# Mutations in a minibinder against a Corynebacterium HIT family hydrolase

The target is diadenosine tetraphosphate (Ap4A) hydrolase and other HIT family hydrolases, from Corynebacterium.

Target sequence: MHMASVFTKIINGELPGRFVYRSENVVAFLSIEPLTYGHTLVVPVAEVDRWTDLPQNIWSEVNEASQLIGNAIRTAFDAPRCGYIIAGFDVPHTHIHLFPTDKMADYDFRNAMAADATDPAKMDEAAEKIREALDGLV

Starting binder sequence, the first parent sequence: SKREKEIERFLKDVEKQAKRLESFRRQNEALSGGDKEKKAKLLRELEKVMQPALYRFALFVEDSEDERADEALKALIKLYHEVLADFKR

Predicted structure:
Amino acid sequence: MHMASVFTKIINGELPGRFVYRSENVVAFLSIEPLTYGHTLVVPVAEVDRWTDLPQNIWSEVNEASQLIGNAIRTAFDAPRCGYIIAGFDVPHTHIHLFPTDKMADYDFRNAMAADATDPAKMDEAAEKIREALDGLV
Amino acid sequence: SKREKEIERFLKDVEKQAKRLESFRRQNEALSGGDKEKKAKLLRELEKVMQPALYRFALFVEDSEDERADEALKALIKLYHEVLADFKR
């Protein structure tokens, strides 16, 4: 309870993150173990474990951001779909997984890239592409 | 106990990463003055190694809620940022 989540530590700048979106109540940054390059976590600043326990206004803001970021992801990667998953078993801090995808196999977390198997240049490029796409939408 | 052994193992892992950070600091200091390209490459290597480690450690502290583990992680995070600042000078 009194130990901040890993996501709160990222939000506060204690731990590194490749941010693509930031508002008062919602942030988004790349997953370090992506299902596909461009895999983004949309996270409320409020540290609430279960999304079903979020205040309604925060939940609404999270999903507004998720829709915007999802459109940016589809554009940035020319993807037919943006996947949307809420799981919540590993980090007790609400987060939505958004990722560019063209097949069901991408939804299997057992297929996620280990952090040491990711290409840092591709991770940087993914964040830049999403940021650029987001700038184009506003 | 099993939990106590997990905490001790965690603390040793944190010490190992602190030693890695000090090694990156020394490598940075050993580079020729003004060689920004080599320093940038070294910083990217540091980030690649440290980001997953810090993430895993934060998950462990969050799950265990152990005060010794939390204090060790906070010290490592402080060292991490100190070393990052050295790269930017």

All structures and outcomes below were computed by a structure prediction model, and none has been tested in the laboratory.

## Q51E + E62D + H81N

The design carrying Q51E, E62D and H81N came out far behind the parent sequence in the prediction, so the parent was kept. In helix 2 of the binder, Q51 had packed against target P16 and I32; E51 kept only P16. D62 still lay against target S5 and P92 and gained a hydrogen bond to the backbone of V6. In helix 3, H81 had hydrogen-bonded to the backbone of target E14, whereas N81 hardly met that residue. Binder Y55 and L59 also lost contacts with target F7, I10 and V6. The negative charge placed beside hydrophobic I32 may have contributed, but the three mutations were not separated.

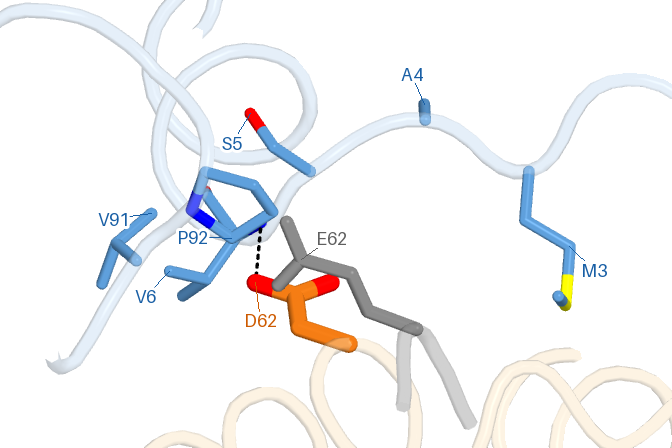
Binder mutation E62D, with the old side chain in gray, the new one in orange, and target residues M3, A4, S5, V6, V91 and P92 in blue. In every panel, a dashed line is a polar contact in that particular model; the discussion ignores those that don't recur across predictions.

## E62Q + Y80N

With E62Q and Y80N, predicted affinity was about level with the parent sequence, and neither mutation was carried forward. E62, in helix 2, had packed on target S5 and P92 while sitting near target E47, which has the same negative charge. Q62 kept the packing, removed that charge and hydrogen-bonded to the backbone of target V6 and D90. In helix 3, Y80 had packed on target P16, but N80 made no lasting contact. The gains at 62 and the loss at 80 may have offset each other.

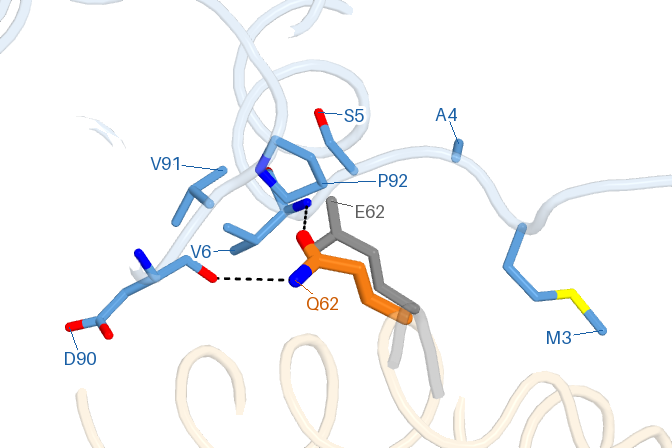
Binder mutation E62Q, shown with target residues M3, A4, S5, V6, D90, V91 and P92.

## Q51Y + H81N

Together, Q51Y and H81N were predicted to impair binding severely, and the parent sequence stayed in place. Y51 held the same two target neighbors as the glutamine before it, P16 and I32. At position 81, the hydrogen bond from the histidine side chain to the backbone of target E14 disappeared, leaving N81 with only slight contact. Binder E62, though not mutated, moved away from target E47 and gained a hydrogen bond to the backbone of V6. The lost bond at position 81 is the clearest deficit in the model and probably mattered, although the pair was tested only together.

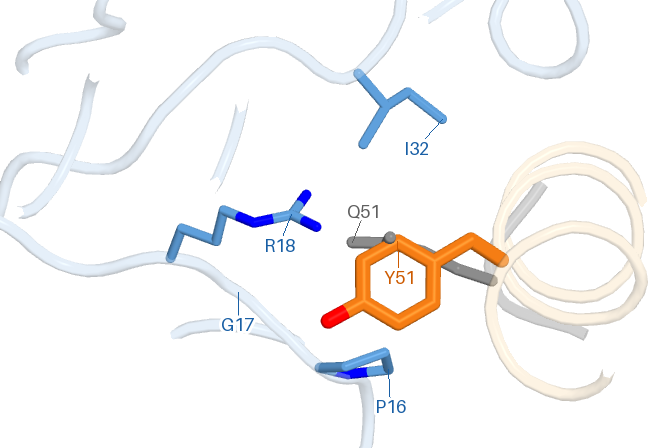
Binder mutation Q51Y, shown with target residues P16, G17, R18 and I32.

## Q51R + V61P

The modelled interface deteriorated greatly with Q51R and V61P, and neither was kept. R51 still packed on target P16 but lost I32 and came close to target R18, another positive charge. V61, also in helix 2, had packed on target M3; P61 made no lasting contact. Elsewhere on the binder, Y55 lost target F7 and I10, and E62 lost S5. Proline generally fits poorly within a helix, so V61P was probably a substantial part of the problem, but this design cannot divide the blame.

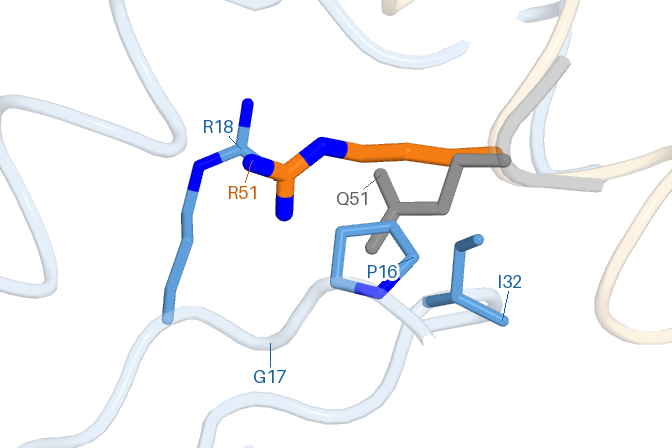
Binder mutation Q51R, shown with target residues P16, G17, R18 and I32.

## E47Y + L59K

E47Y and L59K were predicted to be tolerated: the design came out about even with the parent sequence, which remained the reference. Binder position 47, in helix 2, went from a slight contact with target P16 to packing on it as tyrosine. Further along the helix, L59 had packed on target V6, while K59 instead hydrogen-bonded to the backbone of D90. Binder K48, Q51 and Y55 gained contacts with target D116, P16 and L15 respectively, but Y55 lost F7. The contacts do not explain why these apparent gains brought no predicted benefit.

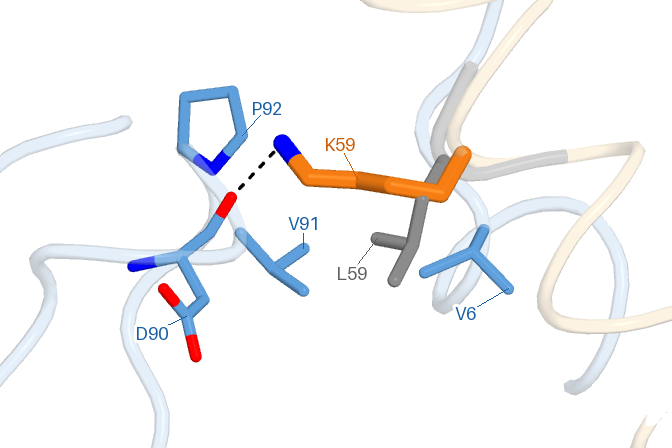
Binder mutation L59K, shown with target residues V6, D90, V91 and P92.

## E65N + L73Q + Y80K

Adding E65N, L73Q and Y80K was predicted to be highly damaging, and the parent sequence was retained. Previously, E65 in a loop had packed on target M3, L73 in helix 3 had lightly met K9, and Y80 in helix 3 had packed on P16. The model did not settle on a dependable placement for the new design, so its contacts cannot be interpreted. Exchanging two hydrophobic side chains in helix 3 for polar or charged ones may have weakened the docking surface, but no single mutation can be held responsible.

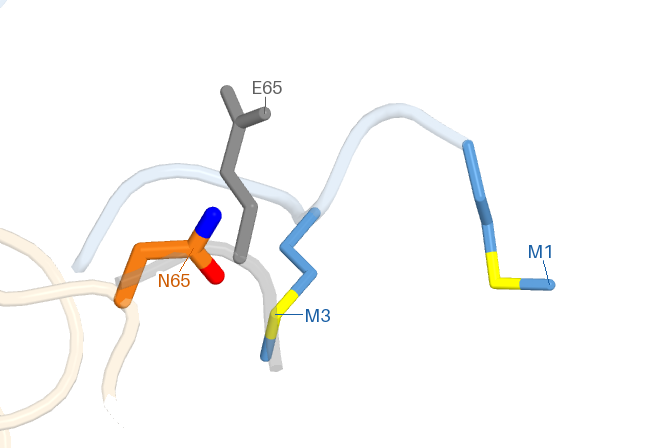
Binder mutation E65N, shown with target residues M1 and M3.

## K48R + E62M

K48R and E62M left the design behind the parent sequence in the prediction, so both were dropped. In helix 2, R48 preserved the packing of K48 on target P120. M62 kept target S5 and P92, added V91, and removed the negative charge that had sat near target E47. Binder Q51 gained a hydrogen bond to target R18, but Y55 lost F7 and E65 lost M3. Methionine's side chain is a poor hydrogen-bonding partner, which may have limited what M62 could offer beside exposed backbone.

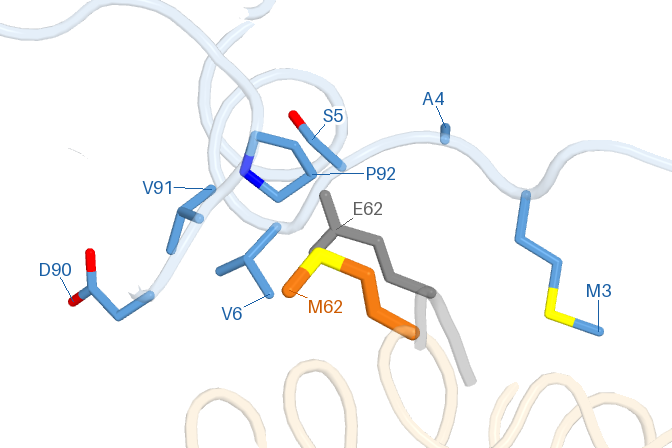
Binder mutation E62M, shown with target residues M3, A4, S5, V6, D90, V91 and P92.

## L59K + E62Q

The pair L59K and E62Q came out ahead in the prediction, and both mutations entered the new parent sequence. K59 kept the packing of L59 on target V6 and formed a salt bridge with D90. One helical turn away, Q62 packed on target S5, V91 and P92 and hydrogen-bonded to the backbone of V6 and D90, with the former like-charge approach to target E47 gone. The only loss was a contact between binder Y55 and target F7. The attraction between K59 and oppositely charged D90 probably helped, but the design does not show how much each mutation contributed.

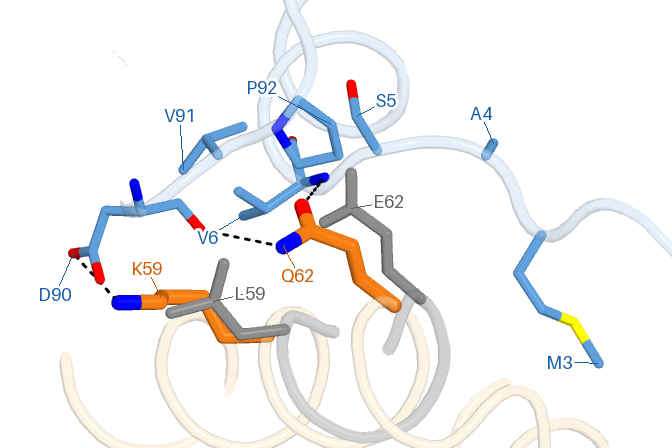
Binder mutations L59K and E62Q, shown with target residues M3, A4, S5, V6, D90, V91 and P92.

## K48R + L54S

Predicted affinity was far lower with K48R and L54S, and the parent sequence was unchanged. R48 still packed on target P120, and S54, also in helix 2, still met L15. The surroundings suffered more: binder P52 lost target A115, Y55 lost I10, and K59 exchanged V6 for packing on D90. A new contact between binder A58 and target K9 did not compensate. Serine is smaller and more polar than leucine, so it was probably a weaker partner for hydrophobic L15.

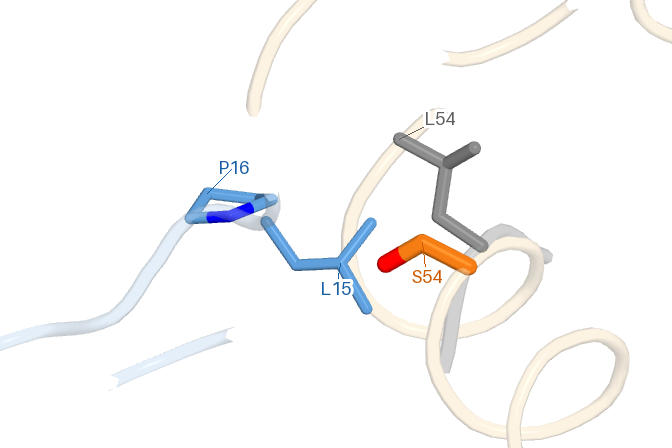
Binder mutation L54S, shown with target residues L15 and P16.

## Y55H + Y80H

With Y55H and Y80H, the design fell behind the parent sequence in the prediction, and neither histidine was kept. Y55, in helix 2, had packed on target V6, I10 and I32; H55 kept V6 and I32 but lost I10. In helix 3, H80 held on to target P16. Binder K59 moved its packing from V6 to D90, while H81 gained packing on E14. Histidine is smaller and more polar than tyrosine, which likely suits the hydrophobic neighbors of position 55 less well, though the effect of Y80H was not isolated.

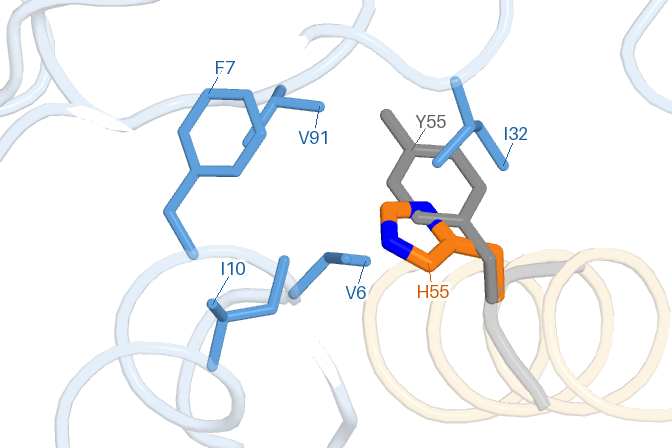
Binder mutation Y55H, shown with target residues V6, F7, I10, I32 and V91.

## K48N + A58I + H81N

K48N, A58I and H81N together were predicted to be severely damaging, and the parent sequence was kept. The binder shifted on the target. N48 had only slight contact with A115, T118 and P120, whereas K48 had packed on P120. I58, in helix 2, kept target V6 and added K9. N81 retained a hydrogen bond to the backbone of E14 but lost the one to G13. Binder L54, Y55 and K59 lost target L15, I10 and V6, while binder R44 gained a salt bridge with D124, packed on P120 and came near like-charged R18. The extra bulk of I58 may have helped push the binder out of place.

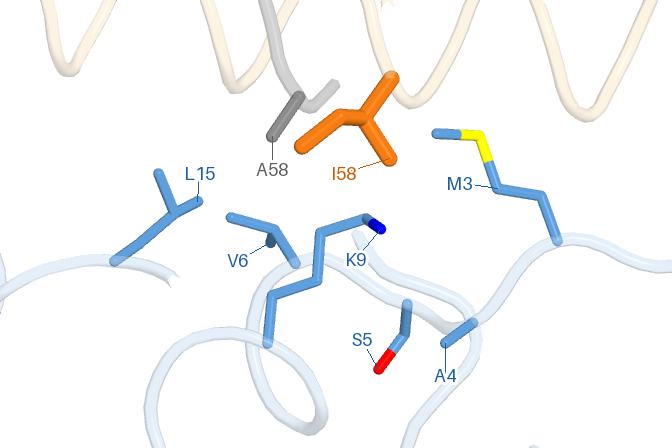
Binder mutation A58I, shown with target residues M3, A4, S5, V6, K9 and L15.

## Q62F + D66E + I77V

Q62F, D66E and I77V gave no clear change in predicted affinity, and the parent sequence stayed as it was. F62 packed on target M3, A4, S5 and P92 but gave up V91 and the hydrogen bonds to the backbone of V6 and D90. In a binder loop, E66 met M3 as lightly as D66 had. V77, in helix 3, kept target E14 and lost L15. Binder K59 lost V6 and its salt bridge with D90, while R44 gained P120, A121 and a salt bridge with D124. The new contacts may have balanced the losses.

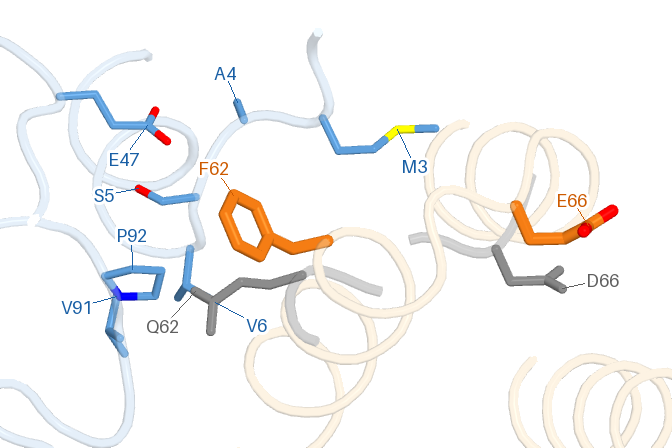
Binder mutations Q62F and D66E, shown with target residues M3, A4, S5, V6, E47, V91 and P92.

## Q62Y + D63H + I77N

The modelled interface deteriorated sharply when Q62Y, D63H and I77N were combined, so none was adopted. Y62 packed on target H2, M3, A4, S5 and P92 but lost the glutamine's hydrogen bonds to backbone. H63, in helix 2, lost the slight contact D63 had with D90. N77 exchanged packing on target E14 and L15 for a hydrogen bond to the backbone of E14. Binder R44 and K48 gained contacts with P120 and D116. Placing polar asparagine where isoleucine had been is a plausible cause; hydrophobic valine there had been tolerated, though alongside different mutations.

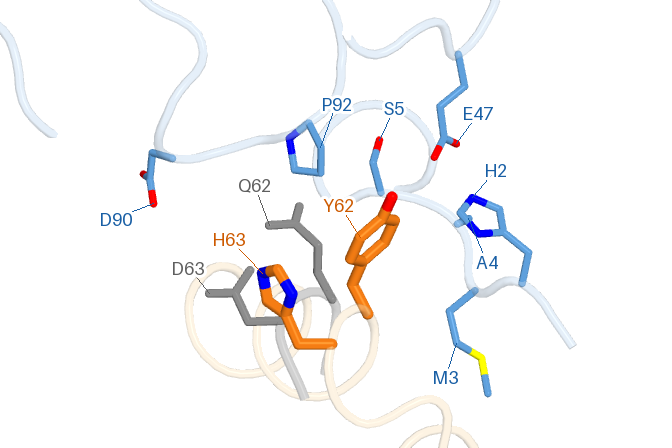
Binder mutations Q62Y and D63H, shown with target residues H2, M3, A4, S5, E47, D90 and P92.

## K48A + L54F + A58L

K48A, L54F and A58L came out far behind the parent sequence in the prediction, and the parent was retained. All three positions lie in helix 2, where K48 had packed on target P120, L54 on L15 and A58 on V6. The model found no trustworthy placement for this design, so the fate of those contacts is unknown. Phenylalanine and leucine are both larger than the residues they replaced, and crowding is one possible reason, but the loss of K48 could also have mattered.

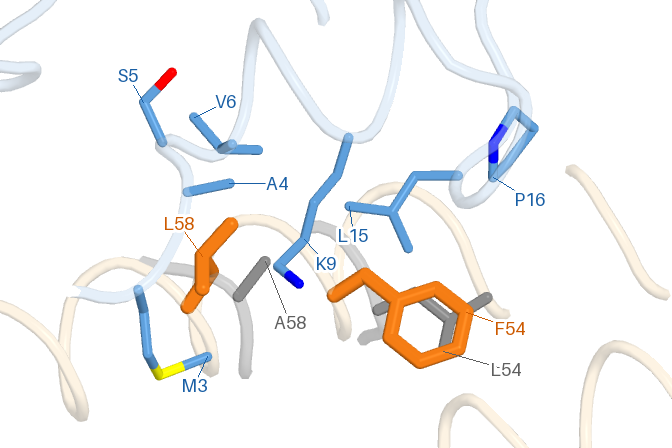
Binder mutations L54F and A58L, shown with target residues M3, A4, S5, V6, K9, L15 and P16.

## A58K + D66S

A58K and D66S were predicted to impair binding greatly, leaving the parent sequence in place. A58 had packed on target V6 from helix 2, and D66 had met M3 only lightly from its loop. Here too, the modelled placement was too uncertain to compare contacts. Lysine is long and charged, so it was probably a poor substitute for small alanine beside hydrophobic V6. The share due to D66S remains unknown.

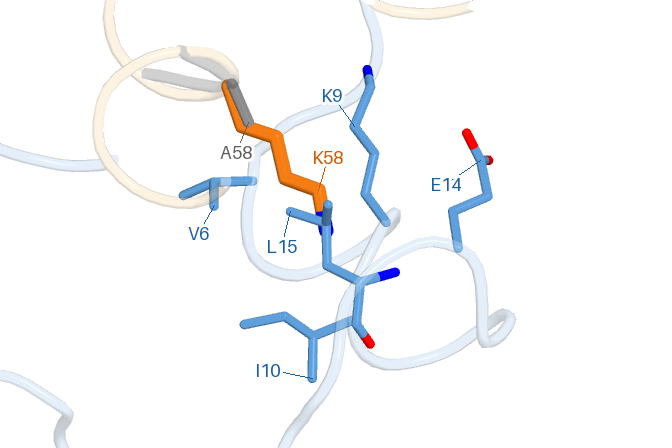
Binder mutation A58K, laid onto the earlier design's pose, with target residues V6, K9, I10, E14 and L15.

## Q51Y + A58G + E65Q

Q51Y, A58G and E65Q were together predicted to be advantageous, and all three joined the new parent sequence. Y51 packed on target P16 and R18, replacing the packing of Q51 on P16 and I32 and its hydrogen bond to R18. G58 had only slight contact with target V6 and L15, while nearby L54 gained P16. In the loop, Q65 kept the packing on target M3 and added a hydrogen bond to its backbone. That added bond probably helped, but the benefit belongs to the set as tested. Q51Y had fared badly earlier, when paired with H81N.

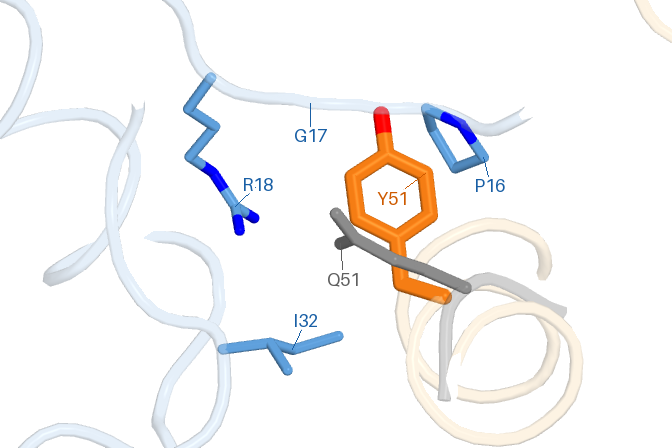
Binder mutation Q51Y, shown with target residues P16, G17, R18 and I32.

## K48Y + K59N + D70N

Predicted affinity dropped far below that of the parent sequence with K48Y, K59N and D70N, and none was carried forward. Y48 still packed on target P120, and N70, in helix 3, still packed on M3. N59, however, had only slight contact with V6 and V91, and the salt bridge with D90 was gone. Binder Y51 exchanged R18 for I32, L54 lost P16, and L73 lost K9. Asparagine has no positive charge to pair with D90, a likely contributor to the decline.

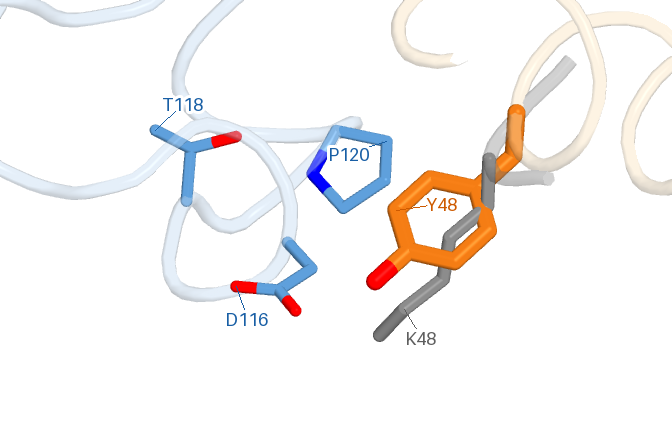
Binder mutation K48Y, shown with target residues D116, T118 and P120.

## K48R + Y51L

K48R and Y51L put the design behind the parent sequence in the prediction, and both were set aside. R48 again preserved the contact with target P120. L51 packed on P16 but lost R18. In helix 3, binder D70 gained a salt bridge with target K9, while H81 lost its hydrogen bond to the backbone of G13. Leucine has no aromatic ring to place against R18, which may explain part of the decline.

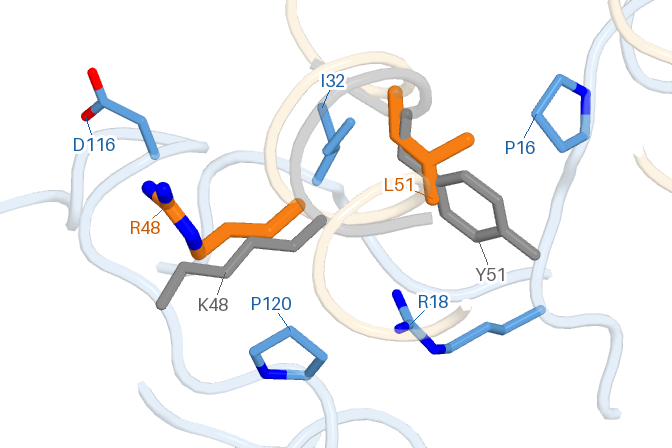
Binder mutations K48R and Y51L, shown with target residues P16, R18, I32, D116 and P120.

## Final sequence

The best design overall carried Q51Y, A58G, L59K, E62Q and E65Q, and its predicted affinity was far higher than that of the starting sequence. Its modelled interface was confident.

Final binder sequence: SKREKEIERFLKDVEKQAKRLESFRRQNEALSGGDKEKKAKLLRELEKVMYPALYRFGKFVQDSQDERADEALKALIKLYHEVLADFKR

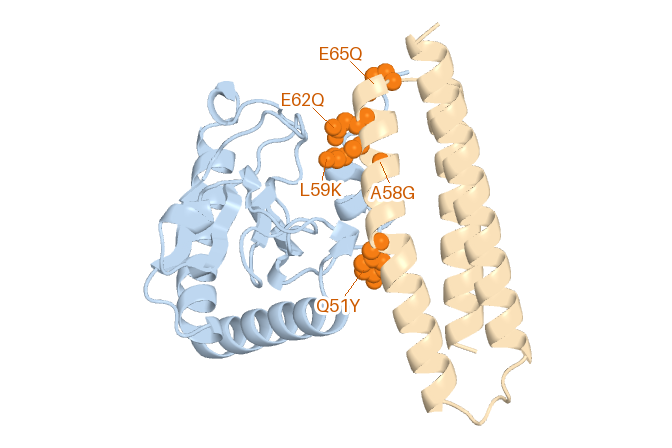
The whole final complex, with the target in pale blue, the binder in pale orange, and the side chains that differ from the start as orange spheres.

## What this target favors in a binder

The predictions favor a binder whose helix 2 carries most of the interface, supported by helix 3 and the loop between them. Hydrophobic side chains suit positions 54 and 55, where leucine faces target L15 and P16 and tyrosine faces V6, I10 and I32. Smaller or more polar replacements there came out behind, always alongside other mutations.

Next to target D90, a positive charge at position 59 is favored, with glutamine at 62 reaching the backbone of V6 and D90. An acidic residue at 62 brings negative charge near target E47. At position 51, tyrosine is favored against P16 and R18, but only within the right combination. Position 58 appears to need a small residue: isoleucine, leucine and lysine all appeared in designs that fell far behind. Glutamine at 65 suits the backbone of M3.

Keeping lysine at 48, near P120, and histidine at 81, near G13 and E14, is the cautious choice, since every design that changed either fell behind. None tested those changes alone. Position 77 seems to want a hydrophobic side chain. Position 80 is less clear: losing its contact with P16 was once tolerated, yet lysine and histidine there appeared in weaker predicted designs.

The predictions advise against proline within helix 2, bulk at position 58, and polar replacements where the binder meets hydrophobic target residues.